The binder covered a stretch of the ribonuclease VapC from Actinomycetota where helices, loops and a short strand presented acidic and basic side chains, small nonpolar patches and exposed backbone.

Target sequence: MTVVVDTNVVLAALDPHDEEHARALAWYDLVDEDLVTTPLAVAEMDYLVARRSGRPGTQLLMTDLEAGALQVRWWATAMIETLAIARRWPELGLTDASLLALAPVVRTDRIATFDRRHFDAPRTADGDHFTLLP

The starting design was a 94-residue minibinder that met this surface with its first and third helices.

Starting sequence: SEEEERLEEEYEEAKEELDQLENFEEYAQRANTPELEELVEQFKQALKIFKDLLAQAGDDPDIKRAAVRVERFLRRLVRRLLRLFREEKFKKEQ

Folding the sequences together gives this model.
Amino acid sequence: MTVVVDTNVVLAALDPHDEEHARALAWYDLVDEDLVTTPLAVAEMDYLVARRSGRPGTQLLMTDLEAGALQVRWWATAMIETLAIARRWPELGLTDASLLALAPVVRTDRIATFDRRHFDAPRTADGDHFTLLP
Amino acid sequence: SEEEERLEEEYEEAKEELDQLENFEEYAQRANTPELEELVEQFKQALKIFKDLLAQAGDDPDIKRAAVRVERFLRRLVRRLLRLFREEKFKKEQ
Repeated sequence: MTVVVDTNVVLAALDPHDEEHARALAWYDLVDEDLVTTPLAVAEMDYLVARRSGRPGTQLLMTDLEAGALQVRWWATAMIETLAIARRWPELGLTDASLLALAPVVRTDRIATFDRRHFDAPRTADGDHFTLLP
Repeated sequence: SEEEERLEEEYEEAKEELDQLENFEEYAQRANTPELEELVEQFKQALKIFKDLLAQAGDDPDIKRAAVRVERFLRRLVRRLLRLFREEKFKKEQ
């Protein structure tokens, strides 16, 4: 089983001062599924971690990525598919659209995010709602 | 079948992670409390099991499933150890 992971979950897990830290950490430490994300989400994580915590924070993020705590996927048609989703759902930014594009590629309907409103309207290939975690 | 194709895909992905897990084993040697050392020992034992399963798998789907499960357990230990190393460093800086 695979979970597509949004920026805000990773930020919450890495930052003890985030109001969702305890919830994100409890899930992140115990999840038994493969965790995947996109390079757009990683770029957003890097930018926001740097703003919150500076170089020490981005070092933590790089250590997690290097160790494989979170895996990153980008496939040949990823940008085209991301743009198609972003045009269909204009409320989504390109980062969120890339996560939705990744979901069918890794054959999952499970997304880890604290931003439930952005993922409520889009649907899986089967026409179902995504399962939002934690 | 779709299940067989998914298992093969997951197995190949897990197998590709061996180098990353071995690199983490070296990083984890920084453990310096009995509690951290015990978790690192669990990681080392699970990594040995993973390597043994990879060596045995051939075309056996049961061994491939076991390898995938052990790799996921190893990845969970990576996340937990990374957090605990950070907490230990924070305590010493106080």

All structures and binding outcomes here were predictions, with no measured affinities behind them.

## Candidate 1

The binder's Arg6→Phe and Gln20→Val were tried together. Arg6 had lain against the target's like-charged Arg107, while Gln20 had hydrogen-bonded to the Glu66 backbone and touched Ala67 and Gly68.

Predicted affinity increased, and both swaps entered the current lead. Phe6 rested against Arg107, and Val20 against Ala67. Relief of charge repulsion was a plausible cause, though this pairing could not establish it.

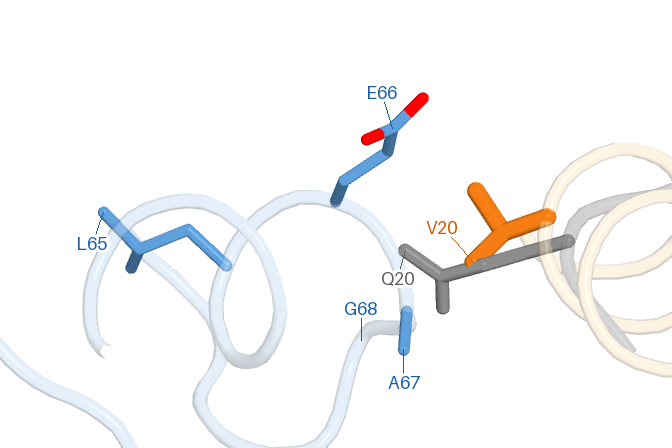
Gln20→Val beside the target's Glu66, Ala67 and Gly68, with the old side chain gray, the new one orange and target residues blue. Throughout, dashed lines are the polar contacts of just the one model drawn; the description keeps to bonds found in a majority of the models.

## Candidate 2

Next came Glu3→Asp, Glu9→Arg, Glu13→Val and Leu36→Ser. Glu9 had formed a salt bridge with the target's Arg107, and Glu13 with its Arg73. The other two had no lasting target contact.

This was a far better predicted binder, and all four swaps were kept. Asp3 now paired with Arg107, Val13 lay against Arg73, and the binder's Glu10 took over the Arg73 salt bridge. Arg9 grazed the target's Val105, while Ser36 stayed clear. The rearranged pairings may have fitted better, but no single swap could be credited.

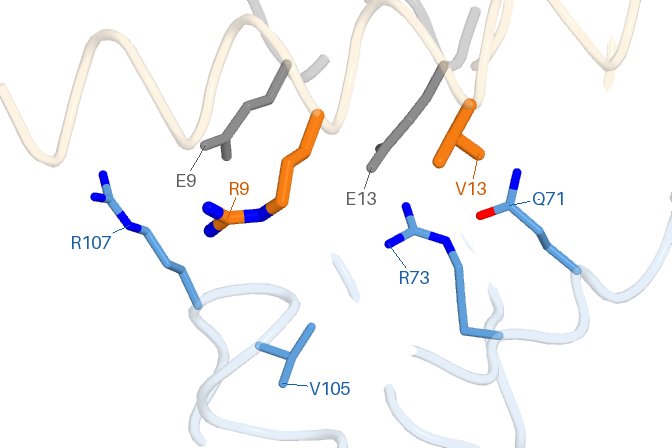
Glu13→Val and Glu9→Arg with the target's Gln71, Arg73, Val105 and Arg107.

## Candidate 3

This candidate combined Asp3→Gln, Phe24→His, Leu82→Phe and Arg86→Lys. On the target, Asp3 had paired with Arg107, Phe24 had touched Ala67, and Leu82 had touched Asp64. Arg86 had bonded to Asp64 and the Leu60 backbone.

The set was predicted to diminish binding sharply and was dropped. No reliable bound arrangement emerged, so the damage could not be located.

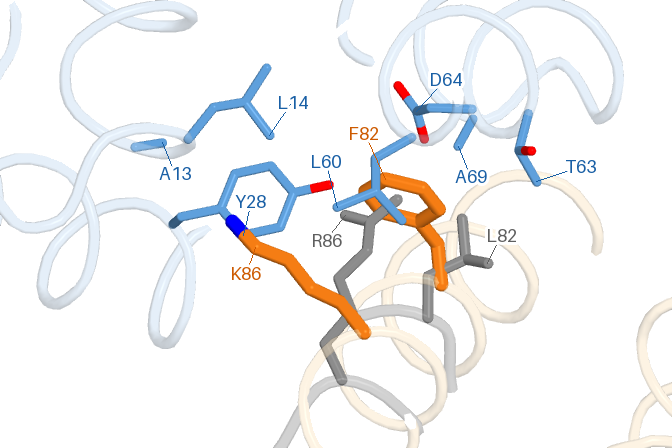
Arg86→Lys and Leu82→Phe near the target's Leu60, Thr63 and Asp64.

## Candidate 4

Glu71→Arg reversed a charge on the binder's third helix, where the glutamate had only brushed the target's Gln71.

The swap was expected to help and joined the current lead. Arg71 itself scarcely reached the target's Gly68, but the binder's Arg75 gained contact with Asp34 and a hydrogen bond to the Gly68 backbone. The benefit was probably indirect, perhaps from removing negative charge near the acidic Asp34.

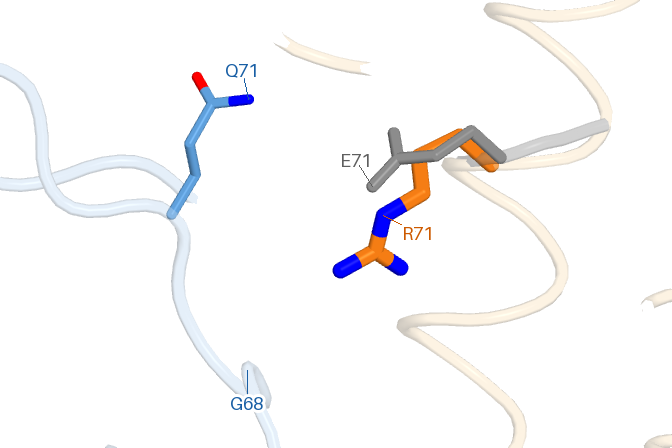
Glu71→Arg beside the target's Gly68 and Gln71.

## Candidate 5

Val20→Gln restored the starting residue where valine had touched the target's Ala67.

Predicted affinity was essentially unchanged, and valine stayed. Glutamine regained its hydrogen bond to the Glu66 backbone without evident benefit, which suggested that Phe6 had supplied the gain in candidate 1.

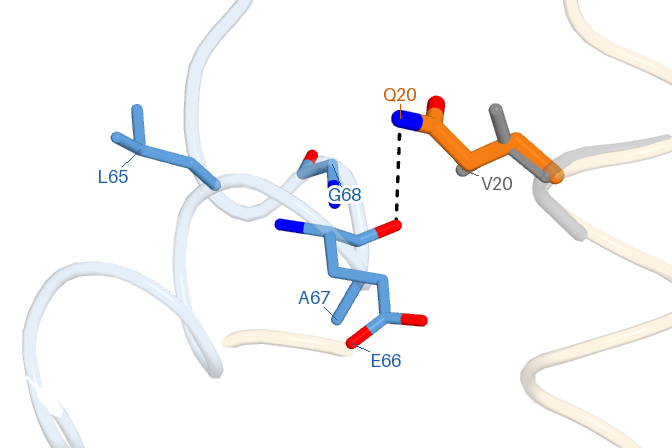
Val20→Gln with the target's Glu66, Ala67 and Gly68.

## Candidate 6

Arg76→Lys altered a binder residue that had formed a salt bridge with the target's Asp32.

The swap was expected neither to help nor to hurt, and was not kept. Lysine preserved the bridge, so either positive side chain seemed sufficient.

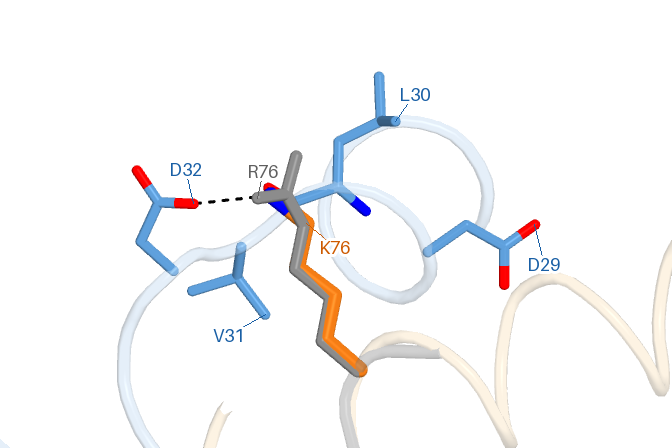
Arg76→Lys near the target's Val31 and Asp32.

## Candidate 7

Tyr27→Ser, Arg72→His, Arg75→Ser and Arg79→Tyr came together. Tyr27 had skimmed the target's Thr63, and Arg72 had touched Asp34. Arg75 had paired with Asp34, bonded to the Gly68 backbone and lain along Ala69 through Gln71. Arg79 had hydrogen-bonded to the backbone of Tyr28 and Val31.

A poorer predicted binder resulted, and the current lead stood. Ser27 lost touch, while His72 still met Asp34. Ser75 kept only the Gly68 bond, and Tyr79 rested on Tyr28 and Ala69 without the backbone bonds. Losing arginine's reach and charge likely mattered.

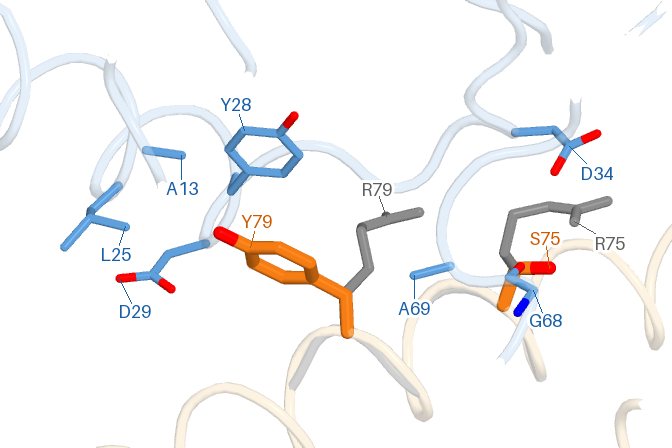
Arg79→Tyr and Arg75→Ser with the target's Tyr28, Asp34, Gly68 and Ala69.

## Candidate 8

Val20→Gln was paired with Val78→Ile. Both binder valines had touched the target's Ala67, and Val78 had also met Ala69.

Predicted binding held about level, so neither swap was adopted. Gln20 again bonded to the Glu66 backbone, and Ile78 covered the same alanines as valine. The extra methylene apparently fitted but added little.

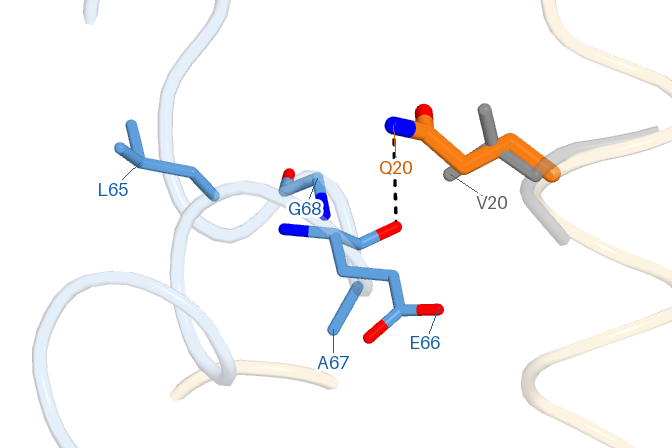
Val20→Gln alongside the target's Glu66, Ala67 and Gly68.

## Candidate 9

Asp52→Gly accompanied Arg76→Lys. The binder's Asp52, on its second helix, had made no steady target contact, whereas Arg76 had paired with the target's Asp32.

Predicted affinity hardly moved, and the current lead remained. Lys76 again held the salt bridge, and Gly52 stayed off the interface, which probably explained the tolerance.

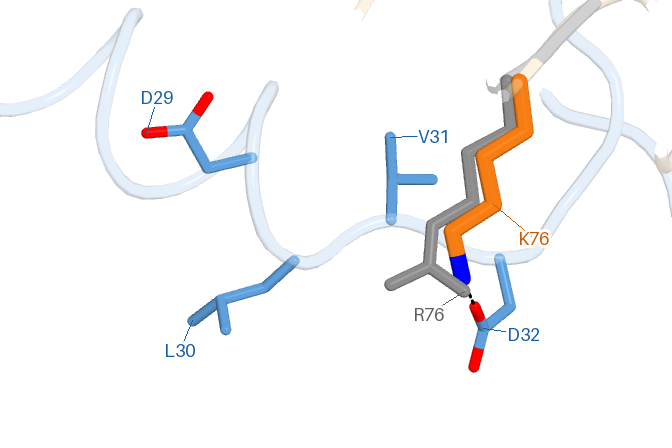
Arg76→Lys beside the target's Asp32.

## Candidate 10

The swaps were Arg71→Asn and Leu82→Arg. Arg71 had grazed the target's Gly68, and Leu82 had rested against its Asp64.

Predicted affinity decreased steeply, and both were discarded. Asn71 made no lasting contact. Arg82 paired with Asp64 and touched Thr63 and Ala67, but the binder's Arg75 lost contacts with Asp34, Gly68 and Ala69. Either swap might have unsettled the third helix's fit.

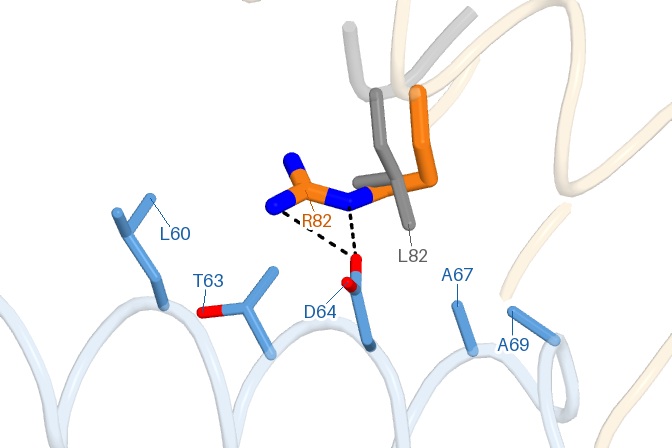
Leu82→Arg among the target's Thr63, Asp64 and Ala67.

## Candidate 11

Asp3→Glu, Phe6→Glu, Val20→Gln and Val70→Ile were combined. Asp3 had paired with the target's Arg107, Phe6 had covered Val106 and Arg107, and Val20 had touched Ala67. Val70 had lacked a steady contact.

Together they were expected to hurt badly, and none was retained. Glu6 paired with Arg107 and Gln20 bonded to the Glu66 backbone, but Glu3 and Ile70 made no steady contact. The binder's Glu2 lost its backbone hydrogen bond to Arg107, and Glu10 its bridge to Arg73. Since Gln20 alone had been neutral, the changes around Arg107 were the likelier cause.

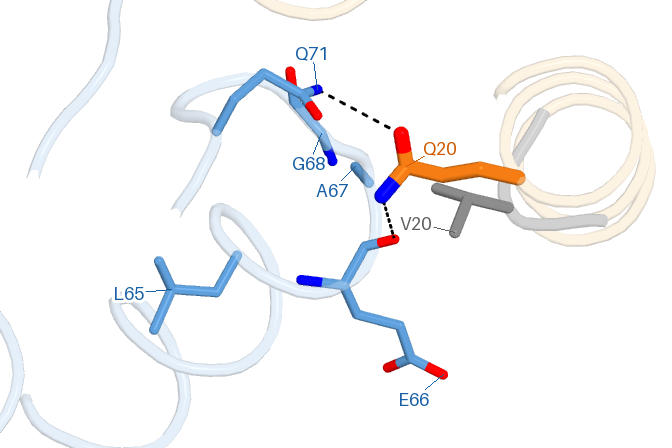
Val20→Gln near the target's Glu66, Ala67 and Gln71.

## Candidate 12

Glu17→Leu came with Arg75→His. Glu17 had only skimmed the target's Gln71, while Arg75 had stretched from Asp34 to the Gly68–Gln71 loop.

This was a much poorer predicted binder and was set aside. It yielded no dependable pose. Histidine, shorter and mostly uncharged, probably could not replace arginine, although Leu17 may have contributed.

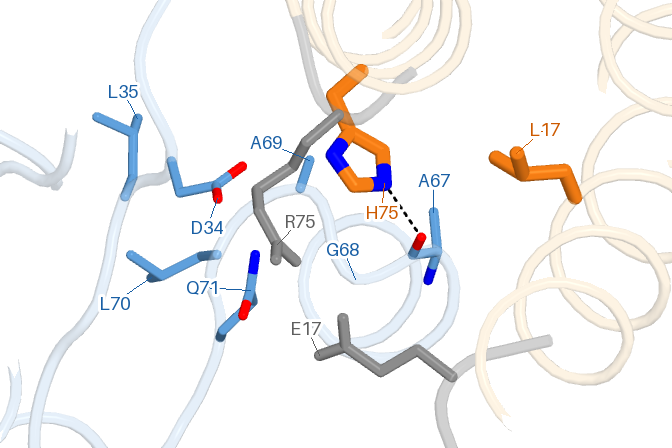
Arg75→His and Glu17→Leu with the target's Asp34, Gly68 and Gln71.

## Candidate 13

Phe24→Leu, Arg72→Ala, Arg75→Glu and Leu82→Lys were made at once. Phe24 had touched the target's Ala67, both arginines its Asp34, and Leu82 its Asp64.

Predicted affinity fell heavily, leaving the current lead in place. The binder could not be placed with confidence. Repulsion between Glu75 and Asp34 was one possible cause among several.

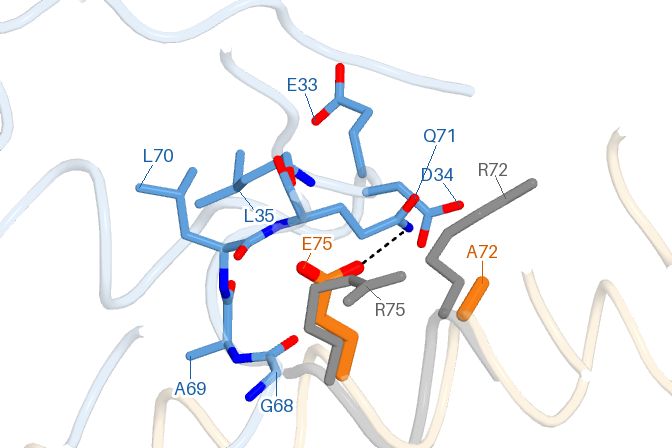
Arg75→Glu and Arg72→Ala near the target's Glu33, Asp34 and Gln71.

## Candidate 14

This set comprised Phe6→Leu, Phe24→Met, Arg72→Gln and Arg79→Leu. The first three had touched the target's Val106 and Arg107, Ala67, and Asp34, respectively. Arg79 had bonded to the Tyr28 and Val31 backbone and lain against Leu35 and Ala69.

The swaps were predicted to diminish binding greatly and were rejected. No trustworthy pose was found. Leucine's side chain could not make Arg79's hydrogen bonds, but its share of the loss was unknown.

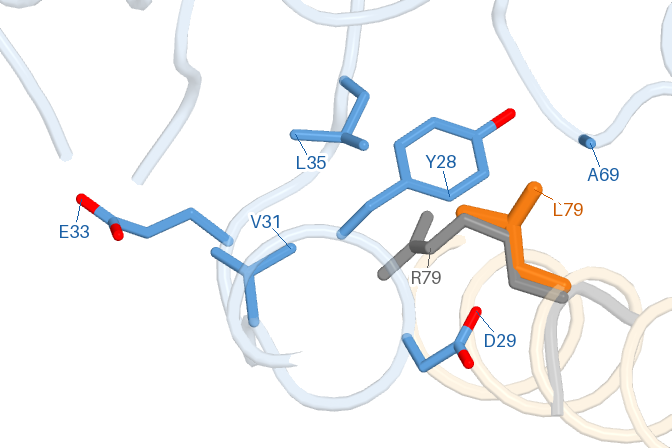
Arg79→Leu, laid onto the earlier design's pose, with the target's Tyr28, Val31, Leu35 and Ala69.

## Candidate 15

Val40→Ile joined Arg75→Asn. Val40 had made no steady target contact, while Arg75 had linked the target's Asp34 to its Gly68 loop.

The pair was expected to hurt and was not kept. Ile40 remained off the interface, and Asn75 merely brushed Gly68 and Gln71, losing the salt bridge. This pointed to a need for length and positive charge at position 75, though an effect of Ile40 could not be excluded.

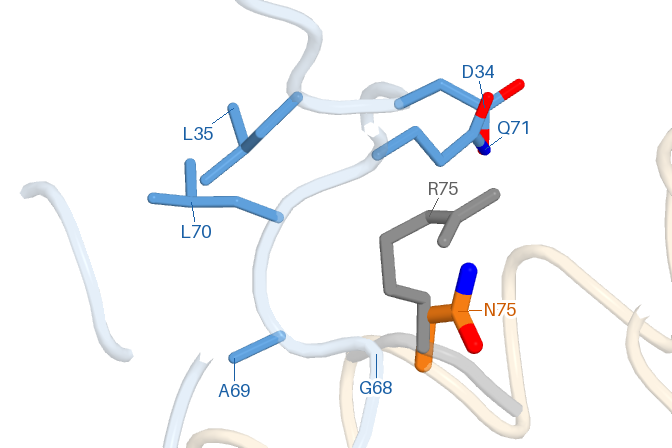
Arg75→Asn with the target's Asp34, Gly68 and Gln71.

## Candidate 16

Leu82→Lys was tried alone, replacing the binder leucine that had rested against the target's Asp64.

Predicted affinity decreased sharply, and leucine stayed. Lys82 formed a salt bridge with Asp64, yet the binder's Phe24 lost contact with Ala67, and Arg75 no longer lay against Asp34. Leucine's compact nonpolar shape probably seated the helix in a way that charge pairing could not replace.

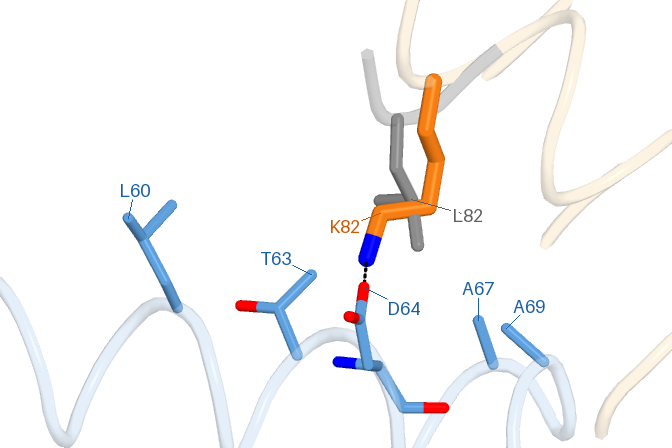
Leu82→Lys near the target's Leu60, Asp64 and Ala67.

## What the target wanted

Candidate 4 was the best overall and a far better predicted binder than the start. It carried Glu3→Asp, Arg6→Phe, Glu9→Arg, Glu13→Val, Gln20→Val, Leu36→Ser and Glu71→Arg.

Final sequence: SEDEEFLEREYEVAKEELDVLENFEEYAQRANTPESEELVEQFKQALKIFKDLLAQAGDDPDIKRAAVRVRRFLRRLVRRLLRLFREEKFKKEQ

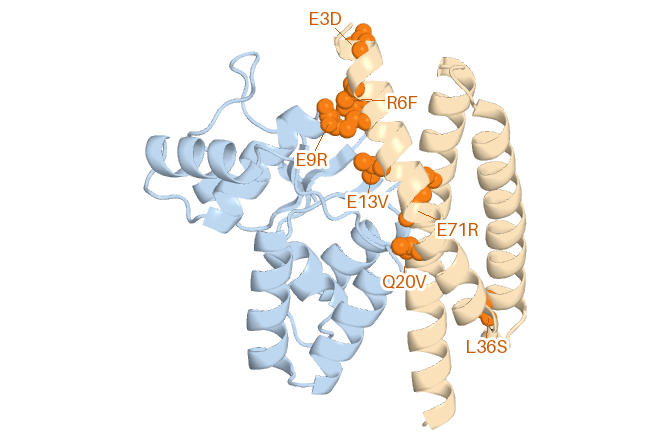
The final complex, with the target pale blue, the binder pale orange and side chains that differ from the start as orange spheres.

On the binder's first helix, the predictions favored acidic Asp3 and Glu10 facing the target's Arg107 and Arg73, with nonpolar Phe6 and Val13 alongside and Phe24 over Ala67. Position 20 accepted valine or glutamine.

On the third helix, they favored arginine over glutamate at 71, and long, positive Arg75 reaching the target's Asp34 and Gly68 loop. Arg79 bonded to exposed target backbone, while Arg83 and Arg86 paired with Asp29 and Asp64, though none of these was tested alone. Position 76 took arginine or lysine, and 78 valine or isoleucine.

The predictions argued against shortening Arg75 or Arg79, although those swaps always came with others. Most clearly, they favored keeping leucine at 82 and avoiding a positive side chain there, even one that paired with the target's Asp64.